# Interface variants of a minibinder against cysteine dioxygenase

The target was cysteine dioxygenase from Gammaproteobacteria.

Target sequence: MNTCKAETHTLANLPDDTRVLLRDLIAGLDDEARLLTLSARFRLQGDFPHAPHCYSRNILLREDNGAEVMVARWDQGAVTPVHGHPQFAFVYVLEGQLQMEHYRETDQGLLLTETVIRNKGQHIYAAGDANRYNNAIHRVTALSPSLSLHVYSDDALKGKAFT

Starting binder sequence: MSIYREFADRLRAAPESERPALIREIAERLRAAGEEYSTQIARNAERRAPTDMGEVIRMLEAAADGRLPFNV

Here is the predicted structure of the unmutated complex.
Amino acid sequence: MNTCKAETHTLANLPDDTRVLLRDLIAGLDDEARLLTLSARFRLQGDFPHAPHCYSRNILLREDNGAEVMVARWDQGAVTPVHGHPQFAFVYVLEGQLQMEHYRETDQGLLLTETVIRNKGQHIYAAGDANRYNNAIHRVTALSPSLSLHVYSDDALKGKAFT
Amino acid sequence: MSIYREFADRLRAAPESERPALIREIAERLRAAGEEYSTQIARNAERRAPTDMGEVIRMLEAAADGRLPFNV
């Protein structure tokens, strides 16, 4: 099955208080409770561009070390490949409903370990190896039109792909 | 060496003044390959290069390594 046609955009000219919140999110990546507190205060309004029948990655902040914050906008039915993430990964549902199929990597391949649904105000958090980019292995499906806040310790594009 | 690796390496090596012309060449060659995947990468490279050349390079590197150029 082919990956849908995702897009990447960057949001410019963010308000100063929003930029402070975004930096605090990155600084809090080793503190799940703080990430939740900060994410609940996220109030950026606007039309995030979307990719029809897919998702868009809307980069809000990237630090020199690669750490980043983005908002993903999902059309209903958008689905990701199974993929990994940098050492620290945090996803918070701002709007809508995301299904997440979580996997564990084994010597014989991927093992589906859990399927969960995350609604507005719910999150996932994972910490893994600094150098393997196989943290939080999952496939995400948008069950409704959705927005999610993503905070990663490095560039998401370094995340491990699975065939 | 994949075409994506070639392009990423060329962009990293190029002086900033030469990168816009390289982006046009990269996009042209990716569209000439005729696949939806490569055309999507070309479109995003053109859109992103004016504001985030680093993202374009990393997108091409992800493709070269068999990773996901639009990962979330």

All structures and outcomes were computed rather than measured, with each effect obtained by comparing predicted interfaces.

## Helix 3, helix 4 and the C-terminal loop

Step 1 changed Gln40 to Leu in helix 3 of the binder. Set against the starting design, the variant was predicted to bind far more weakly. Gln40 had rested against target Lys5 and hydrogen-bonded to the backbone of target Ala6. Leucine kept the Lys5 contact but had no polar group for that bond. Binder Glu36 also lost its salt bridge to Lys5, and binder Phe70 its contact with target Glu7. The amide probably helped hold the target's N-terminal segment in place, and Gln40 was retained.

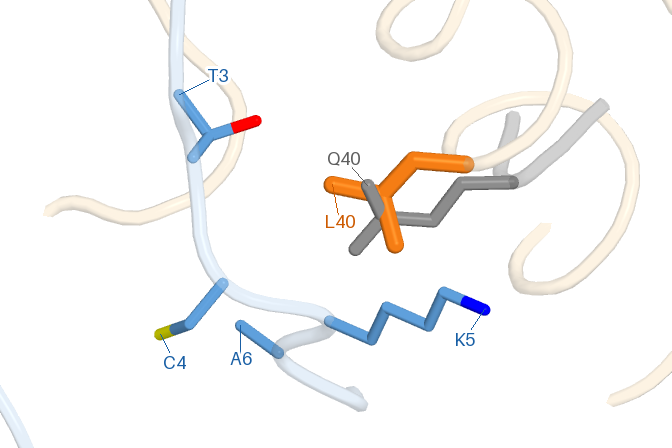
Gln40 to Leu beside target Lys5 and Ala6, with the old side chain in gray, the new one in orange and target residues in blue. The close-ups each come from a single predicted structure, whose polar contacts are dashed; only those that persist from model to model count as bonds in the text.

Step 2 changed Phe70 to Leu in the binder's C-terminal loop. In this variant, the modelled interaction with the target was greatly weakened. Phe70 had lain against target Ala6 and Glu7 while its backbone hydrogen-bonded to target Tyr55. The leucine variant could not be placed reliably on the target, so its contacts were unknown. A smaller, branched side chain may have been a poor substitute for the broad face of the ring.

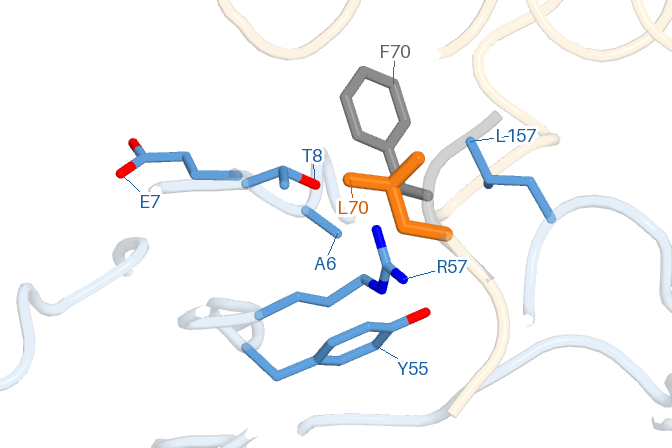
Phe70 to Leu, with target Ala6, Glu7, Tyr55 and Arg57.

Step 3 changed Glu55 to Asp in binder helix 4. Predicted binding strength was higher than for the starting design. Glutamate had touched target Thr8 and Ile59 and formed salt bridges with target Arg57 and Arg62. Aspartate, with the same charge but one methylene group fewer, kept only the bridge to Arg62, so the contacts did not explain the gain. The Asp55 variant became the current lead.

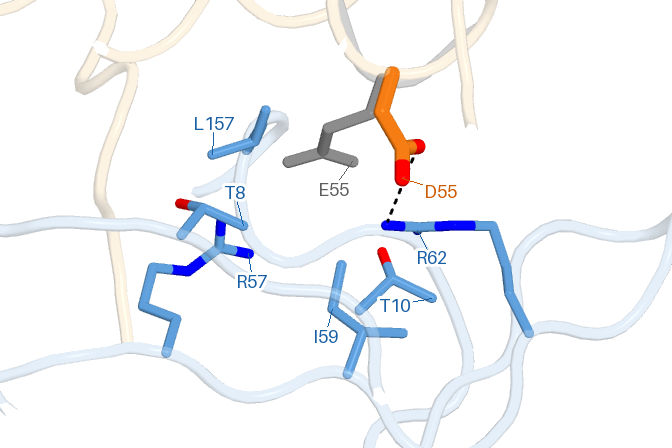
Glu55 to Asp, with target Thr8, Arg57, Ile59 and Arg62.

Step 4 changed Arg67 to Tyr in the binder's C-terminal loop. With tyrosine swapped in, the design ended up a much weaker predicted binder than the current lead. Arg67 had donated a hydrogen bond to the backbone of target Leu157 and lain alongside target Lys158. No dependable bound arrangement emerged for the variant. A rigid phenol ring was presumably less able than the long, flexible arginine to follow that helix and reach its backbone.

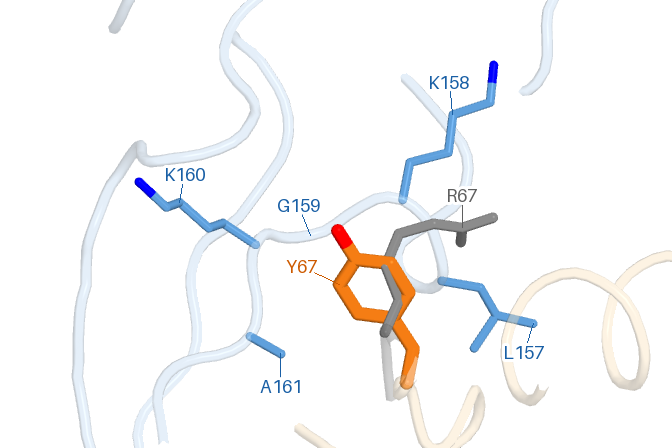
Arg67 to Tyr, overlaid on the earlier design's pose, with target Leu157 and Lys158.

Step 5 changed Asp55 to Ser in binder helix 4. The variant was expected to bind the target far less avidly than the current lead. Neutral serine could not reproduce the salt bridge from Asp55 to target Arg62, and the binder's position became uncertain. This suggested that the design, as it then stood, relied on that charge pair, although an effect of serine itself, which is a poor helix former, was also possible.

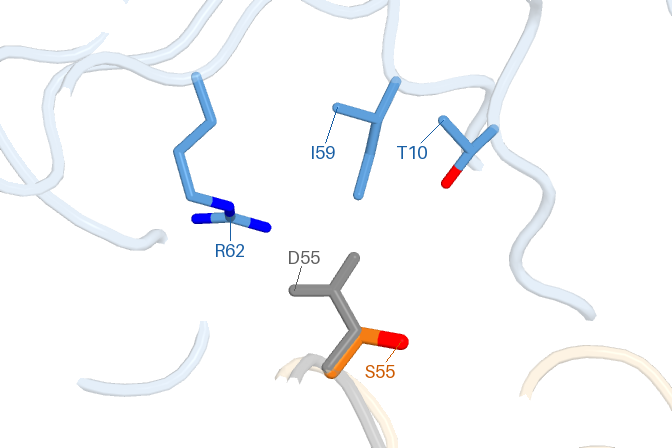
Asp55 to Ser, overlaid on the earlier design's pose, with target Thr10, Ile59 and Arg62.

Step 6 changed Ala62 to Lys, further along binder helix 4. Compared with the current lead, the variant was computed to bind much more weakly. Ala62 had only grazed target Leu157, and the lysine variant yielded no trustworthy complex. A long, charged side chain may have been hard to accommodate beside that hydrophobic residue. A position that makes little contact can still be restricted in what it accepts.

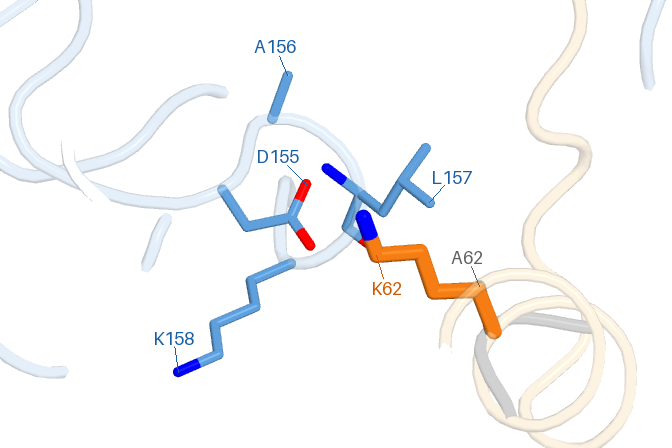
Ala62 to Lys, overlaid on the earlier design's pose, with target Asp155, Leu157 and Lys158.

## The C-terminal loop

Step 7 changed binder Phe70 to Met. In this variant, the predicted interaction was severely weakened. In the current lead, Phe70 contacted target Asn2, Ala6 and Glu7 and kept its backbone bond to target Tyr55, whereas the methionine variant had no well-defined placement. Methionine is hydrophobic but flexible and lacks a ring. Together with the leucine result, this suggested that hydrophobicity alone was insufficient here.

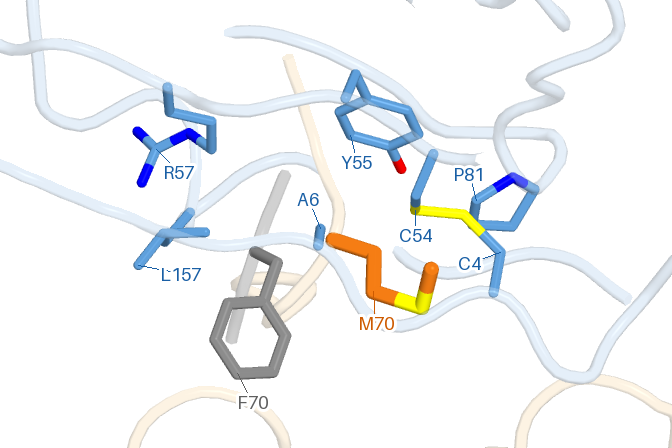
Phe70 to Met, with target Ala6, Tyr55, Arg57 and Pro81.

Step 8 changed binder Arg67 to Asp. Computed binding strength was far below that of the current lead. The aspartate side chain could not donate the hydrogen bond that arginine made to the backbone of target Leu157, and the variant's binding mode was unresolved. Any attraction to nearby target Lys158 apparently did not compensate. As with tyrosine, the likely loss was arginine's combination of reach, flexibility and donor groups.

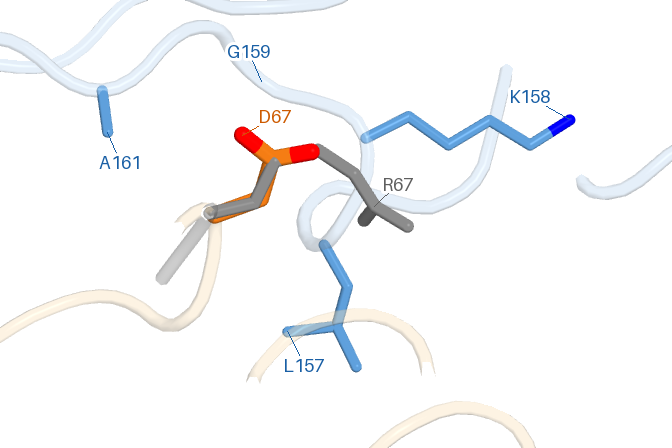
Arg67 to Asp, overlaid on the earlier design's pose, with target Leu157, Lys158 and Gly159.

Step 9 changed binder Asn71 to Glu. The swap left a design predicted to bind far more weakly than the current lead. Asn71 had nestled against target His83 and Leu157 and hydrogen-bonded to the backbones of target Gly84 and Ala156, while its own backbone bonded to target Arg57. The variant could not be positioned with confidence. Added length, a negative charge or both may have been unsuitable among these backbone groups.

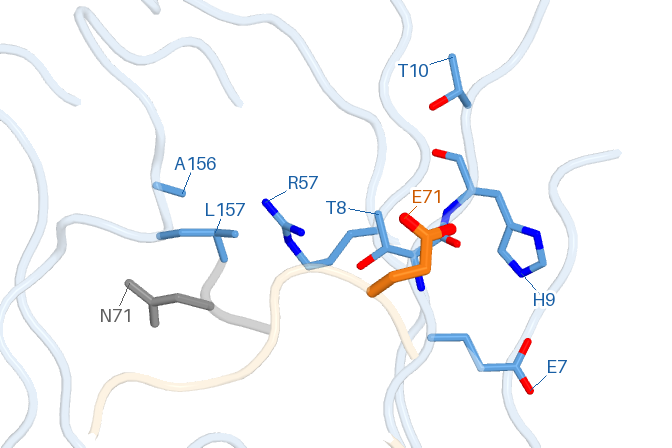
Asn71 to Glu, overlaid on the earlier design's pose, with target Arg57, Ala156 and Leu157.

## Helix positions near target Arg57 and Arg62

Step 10 changed Arg58 to Lys in binder helix 4. This variant was expected to bind much less avidly than the current lead. Arg58 formed a salt bridge with target Asp155 despite lying near the positive charge of target Arg62. Lysine preserved the charge, yet no reliable complex was obtained. The longer reach and planar guanidinium of arginine, which pairs well with a carboxylate, probably mattered in addition to its charge.

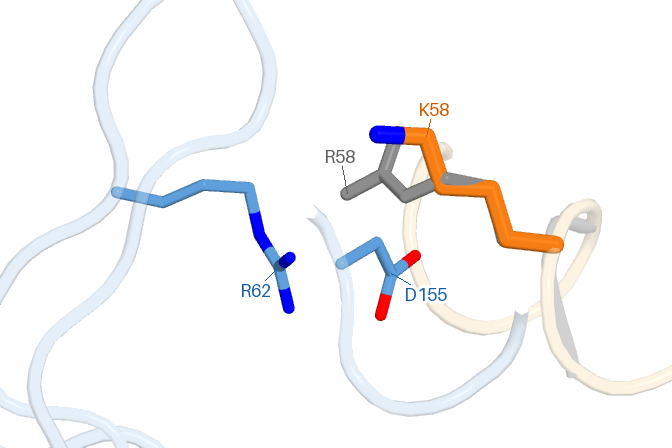
Arg58 to Lys, overlaid on the earlier design's pose, with target Arg62 and Asp155.

Step 11 changed Arg48 to Leu in binder helix 3. Relative to the current lead, the variant was predicted to bind far more tightly. Arg48 had touched target Thr8 and hydrogen-bonded to target Thr10, but it also placed a positive charge near target Arg57. Leucine lay against Thr8 and His9 of the target strand without that repulsion.

Neighbouring contacts changed as well. Binder Arg47 gained a salt bridge with target Glu7, and binder Asp52 now touched and hydrogen-bonded to Thr10, while binder Phe70 lost its Glu7 contact. The gain plausibly came from relieving the repulsion while another residue took over the polar bond. This variant, carrying Leu48 and Asp55, became the current lead.

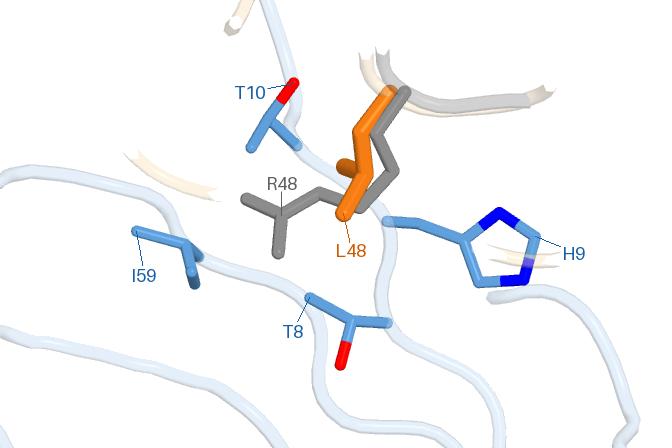
Arg48 to Leu, with target Thr8, His9, Thr10 and Ile59.

## Binder loop positions 70 and 71

Step 12 changed binder Asn71 to Asp. The modelled interaction with the target was sharply weakened in this variant, and its bound position was uncertain. Aspartate is nearly the same size as asparagine, but it is charged and lacks the amide NH2 that can donate to backbone carbonyls, such as those of target Gly84 and Ala156. Read alongside the glutamate result, this pointed to the carboxylate, more than to length, as the likely problem.

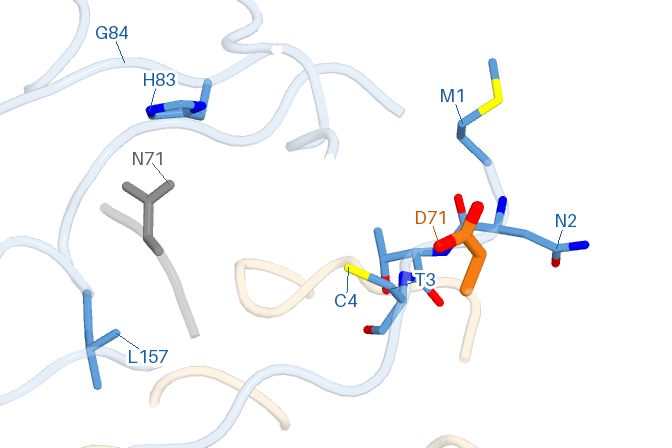
Asn71 to Asp, overlaid on the earlier design's pose, with target His83, Gly84 and Leu157.

Step 13 repeated the binder edit Phe70 to Leu, now with Leu48 and Asp55 present. Predicted binding strength was much lower than for the current lead. By this point Phe70 touched only target Ala6, apart from its backbone bond to target Tyr55, yet leucine again gave no credible placement. These sparse contacts did not explain so large an effect, and the ring may also have helped shape the binder's own loop.

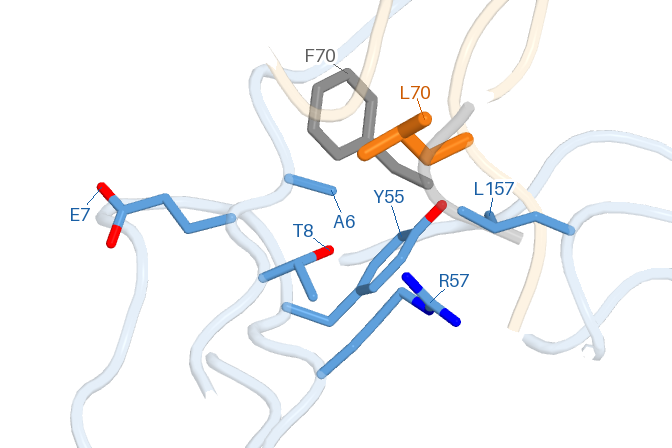
Phe70 to Leu, with target Ala6, Thr8, Tyr55 and Leu157.

Step 14 applied Phe70 to Met to the same binder. With methionine in place, the design ended up a far weaker predicted binder than the current lead. The complex was too uncertain to show whether the contacts with target Ala6 and Tyr55 survived. Leu48 had therefore not relaxed the apparent need for the ring.

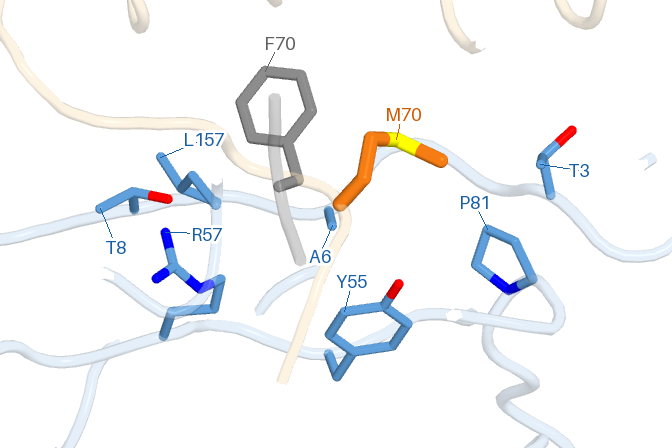
Phe70 to Met, with target Ala6, Tyr55, Pro81 and Leu157.

## The helices and the binder's tail

Step 15 changed Thr39 to Glu in binder helix 3. The variant was expected to bind more avidly than the current lead. Neither threonine nor glutamate made a persistent contact with the target. Elsewhere, binder Arg47 gained a hydrogen bond to target His9 and ceased to pack against target Glu7, while binder Phe70 regained its Glu7 contact. The benefit was presumably indirect, perhaps reflecting glutamate's greater preference for helices, but the contacts did not establish a cause. Glu39 joined Leu48 and Asp55 in the current lead.

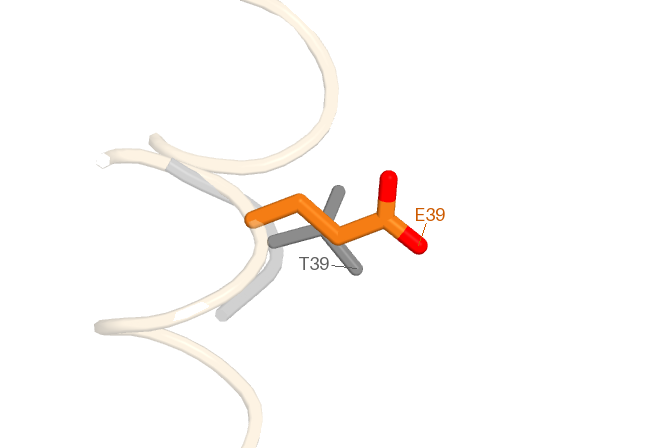
Thr39 to Glu, with no target residue near enough to be drawn.

Step 16 changed Asn71 to Thr in the binder's tail. Compared side by side, the variant and the current lead were predicted to bind about equally. Threonine kept the backbone bond to target Arg57 and the contacts with target His83 and Leu157, but lost the bonds to target Gly84 and Ala156. Binder Val72 exchanged its backbone bond to target His150 for a packing contact, and binder Phe70 lost touch with target Glu7. The amide's bonds thus seemed dispensable when a small, neutral residue filled the site, consistent with charge being the difficulty for the acidic variants. Asn71 was retained.

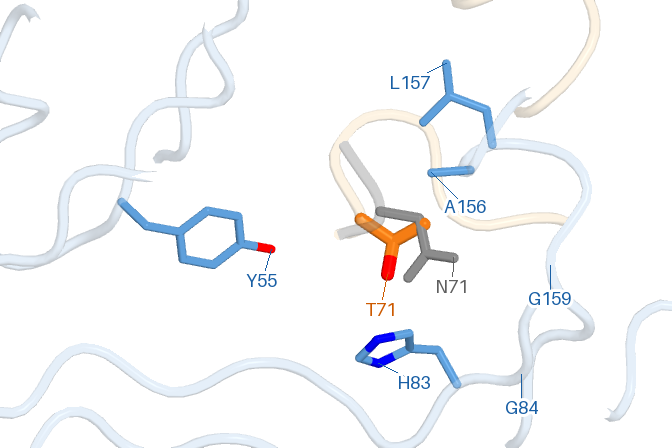
Asn71 to Thr, with target His83, Gly84, Ala156 and Leu157.

Step 17 changed Asp55 to Ala in binder helix 4. In this variant, the computed interaction was preserved at about the level of the current lead. Alanine gave up the salt bridge to target Arg62 and only brushed target Thr10. New packing appeared between binder Arg47 and target Glu7, binder Leu48 and target His9, and binder Ala62 and target Leu157. Arg47 lost its hydrogen bond to His9, and binder Leu68 its contact with target His83.

The salt bridge therefore appeared inessential in this design. The contrast with serine could have reflected alanine's better fit to a helix or the support of Leu48 and Glu39, and the variants did not separate these explanations. Asp55 was retained.

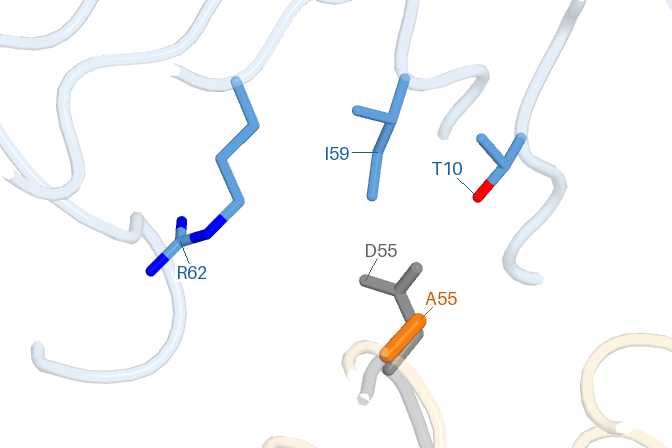
Asp55 to Ala, with target Thr10, Ile59 and Arg62.

Step 18 changed Arg58 to Tyr in binder helix 4. Modelled binding strength was far lower than for the current lead. Tyrosine removed the like charge near target Arg62, but it could not form the salt bridge to target Asp155, and the variant had no convincing bound position. As with lysine, the result suggested that arginine's particular pairing with Asp155 was worth the nearby repulsion.

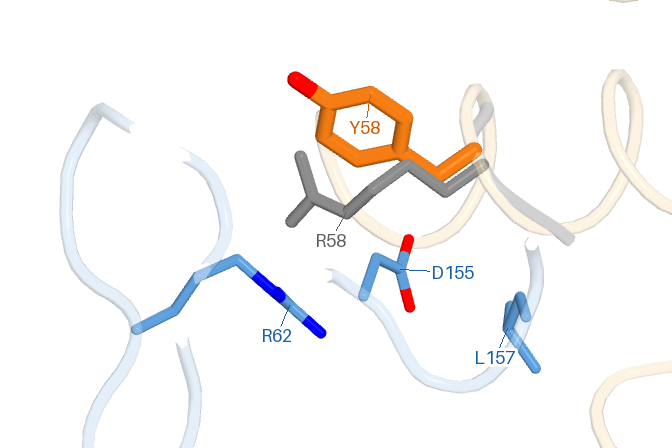
Arg58 to Tyr, overlaid on the earlier design's pose, with target Arg62, Asp155 and Leu157.

## The interface as a whole

The best design combined Thr39 to Glu, Arg48 to Leu and Glu55 to Asp. It was predicted to bind far better than the starting design, with a confidently modelled interface.

Final binder sequence: MSIYREFADRLRAAPESERPALIREIAERLRAAGEEYSEQIARNAERLAPTDMGDVIRMLEAAADGRLPFNV

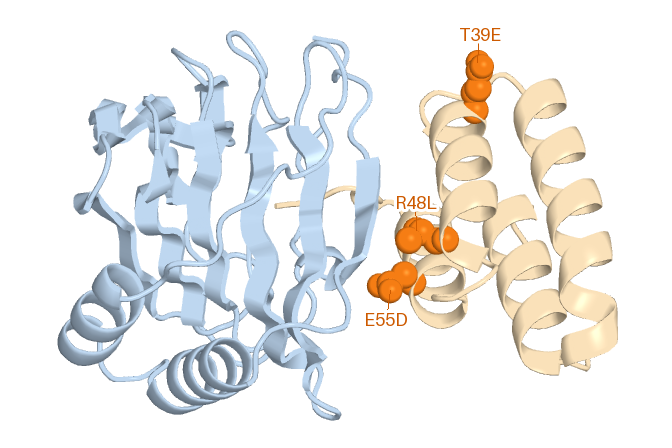
The final complex, with the target in pale blue, the binder in pale orange and the side chains that differ from the start as orange spheres.

In the binder's C-terminal loop, the predictions favored arginine at 67, phenylalanine at 70 and a small, neutral polar residue, asparagine or threonine, at 71. Binder Leu68 lay against target Pro81, His83 and Ala161. Binder Val72 sat against target Tyr55, Arg57 and Trp74, with its backbone bonded to target His85, His150 and Tyr152. Both sites appeared to suit hydrophobic side chains, although neither was varied.

Along binder helix 3, the predictions favored glutamine at 40 for bonding to the target backbone, leucine at 48 against the target strand, and glutamate over threonine at 39, outside the direct interface. Binder Arg43, Asn44, Arg47 and the loop residue Asp52, all unedited, supplied polar contacts to the target from Glu7 to Thr10. On binder helix 4, the preferences were arginine at 58 facing target Asp155, alanine at 62 and aspartate at 55, where alanine did about as well in the final background.

The predictions disfavored acidic residues at binder positions 67 and 71, tyrosine at 58 or 67, lysine at 58 or 62, and leucine or methionine at 70. They also disfavored leucine at 40, serine at 55 in the design where it was tried, and arginine at 48, where its charge could approach target Arg57.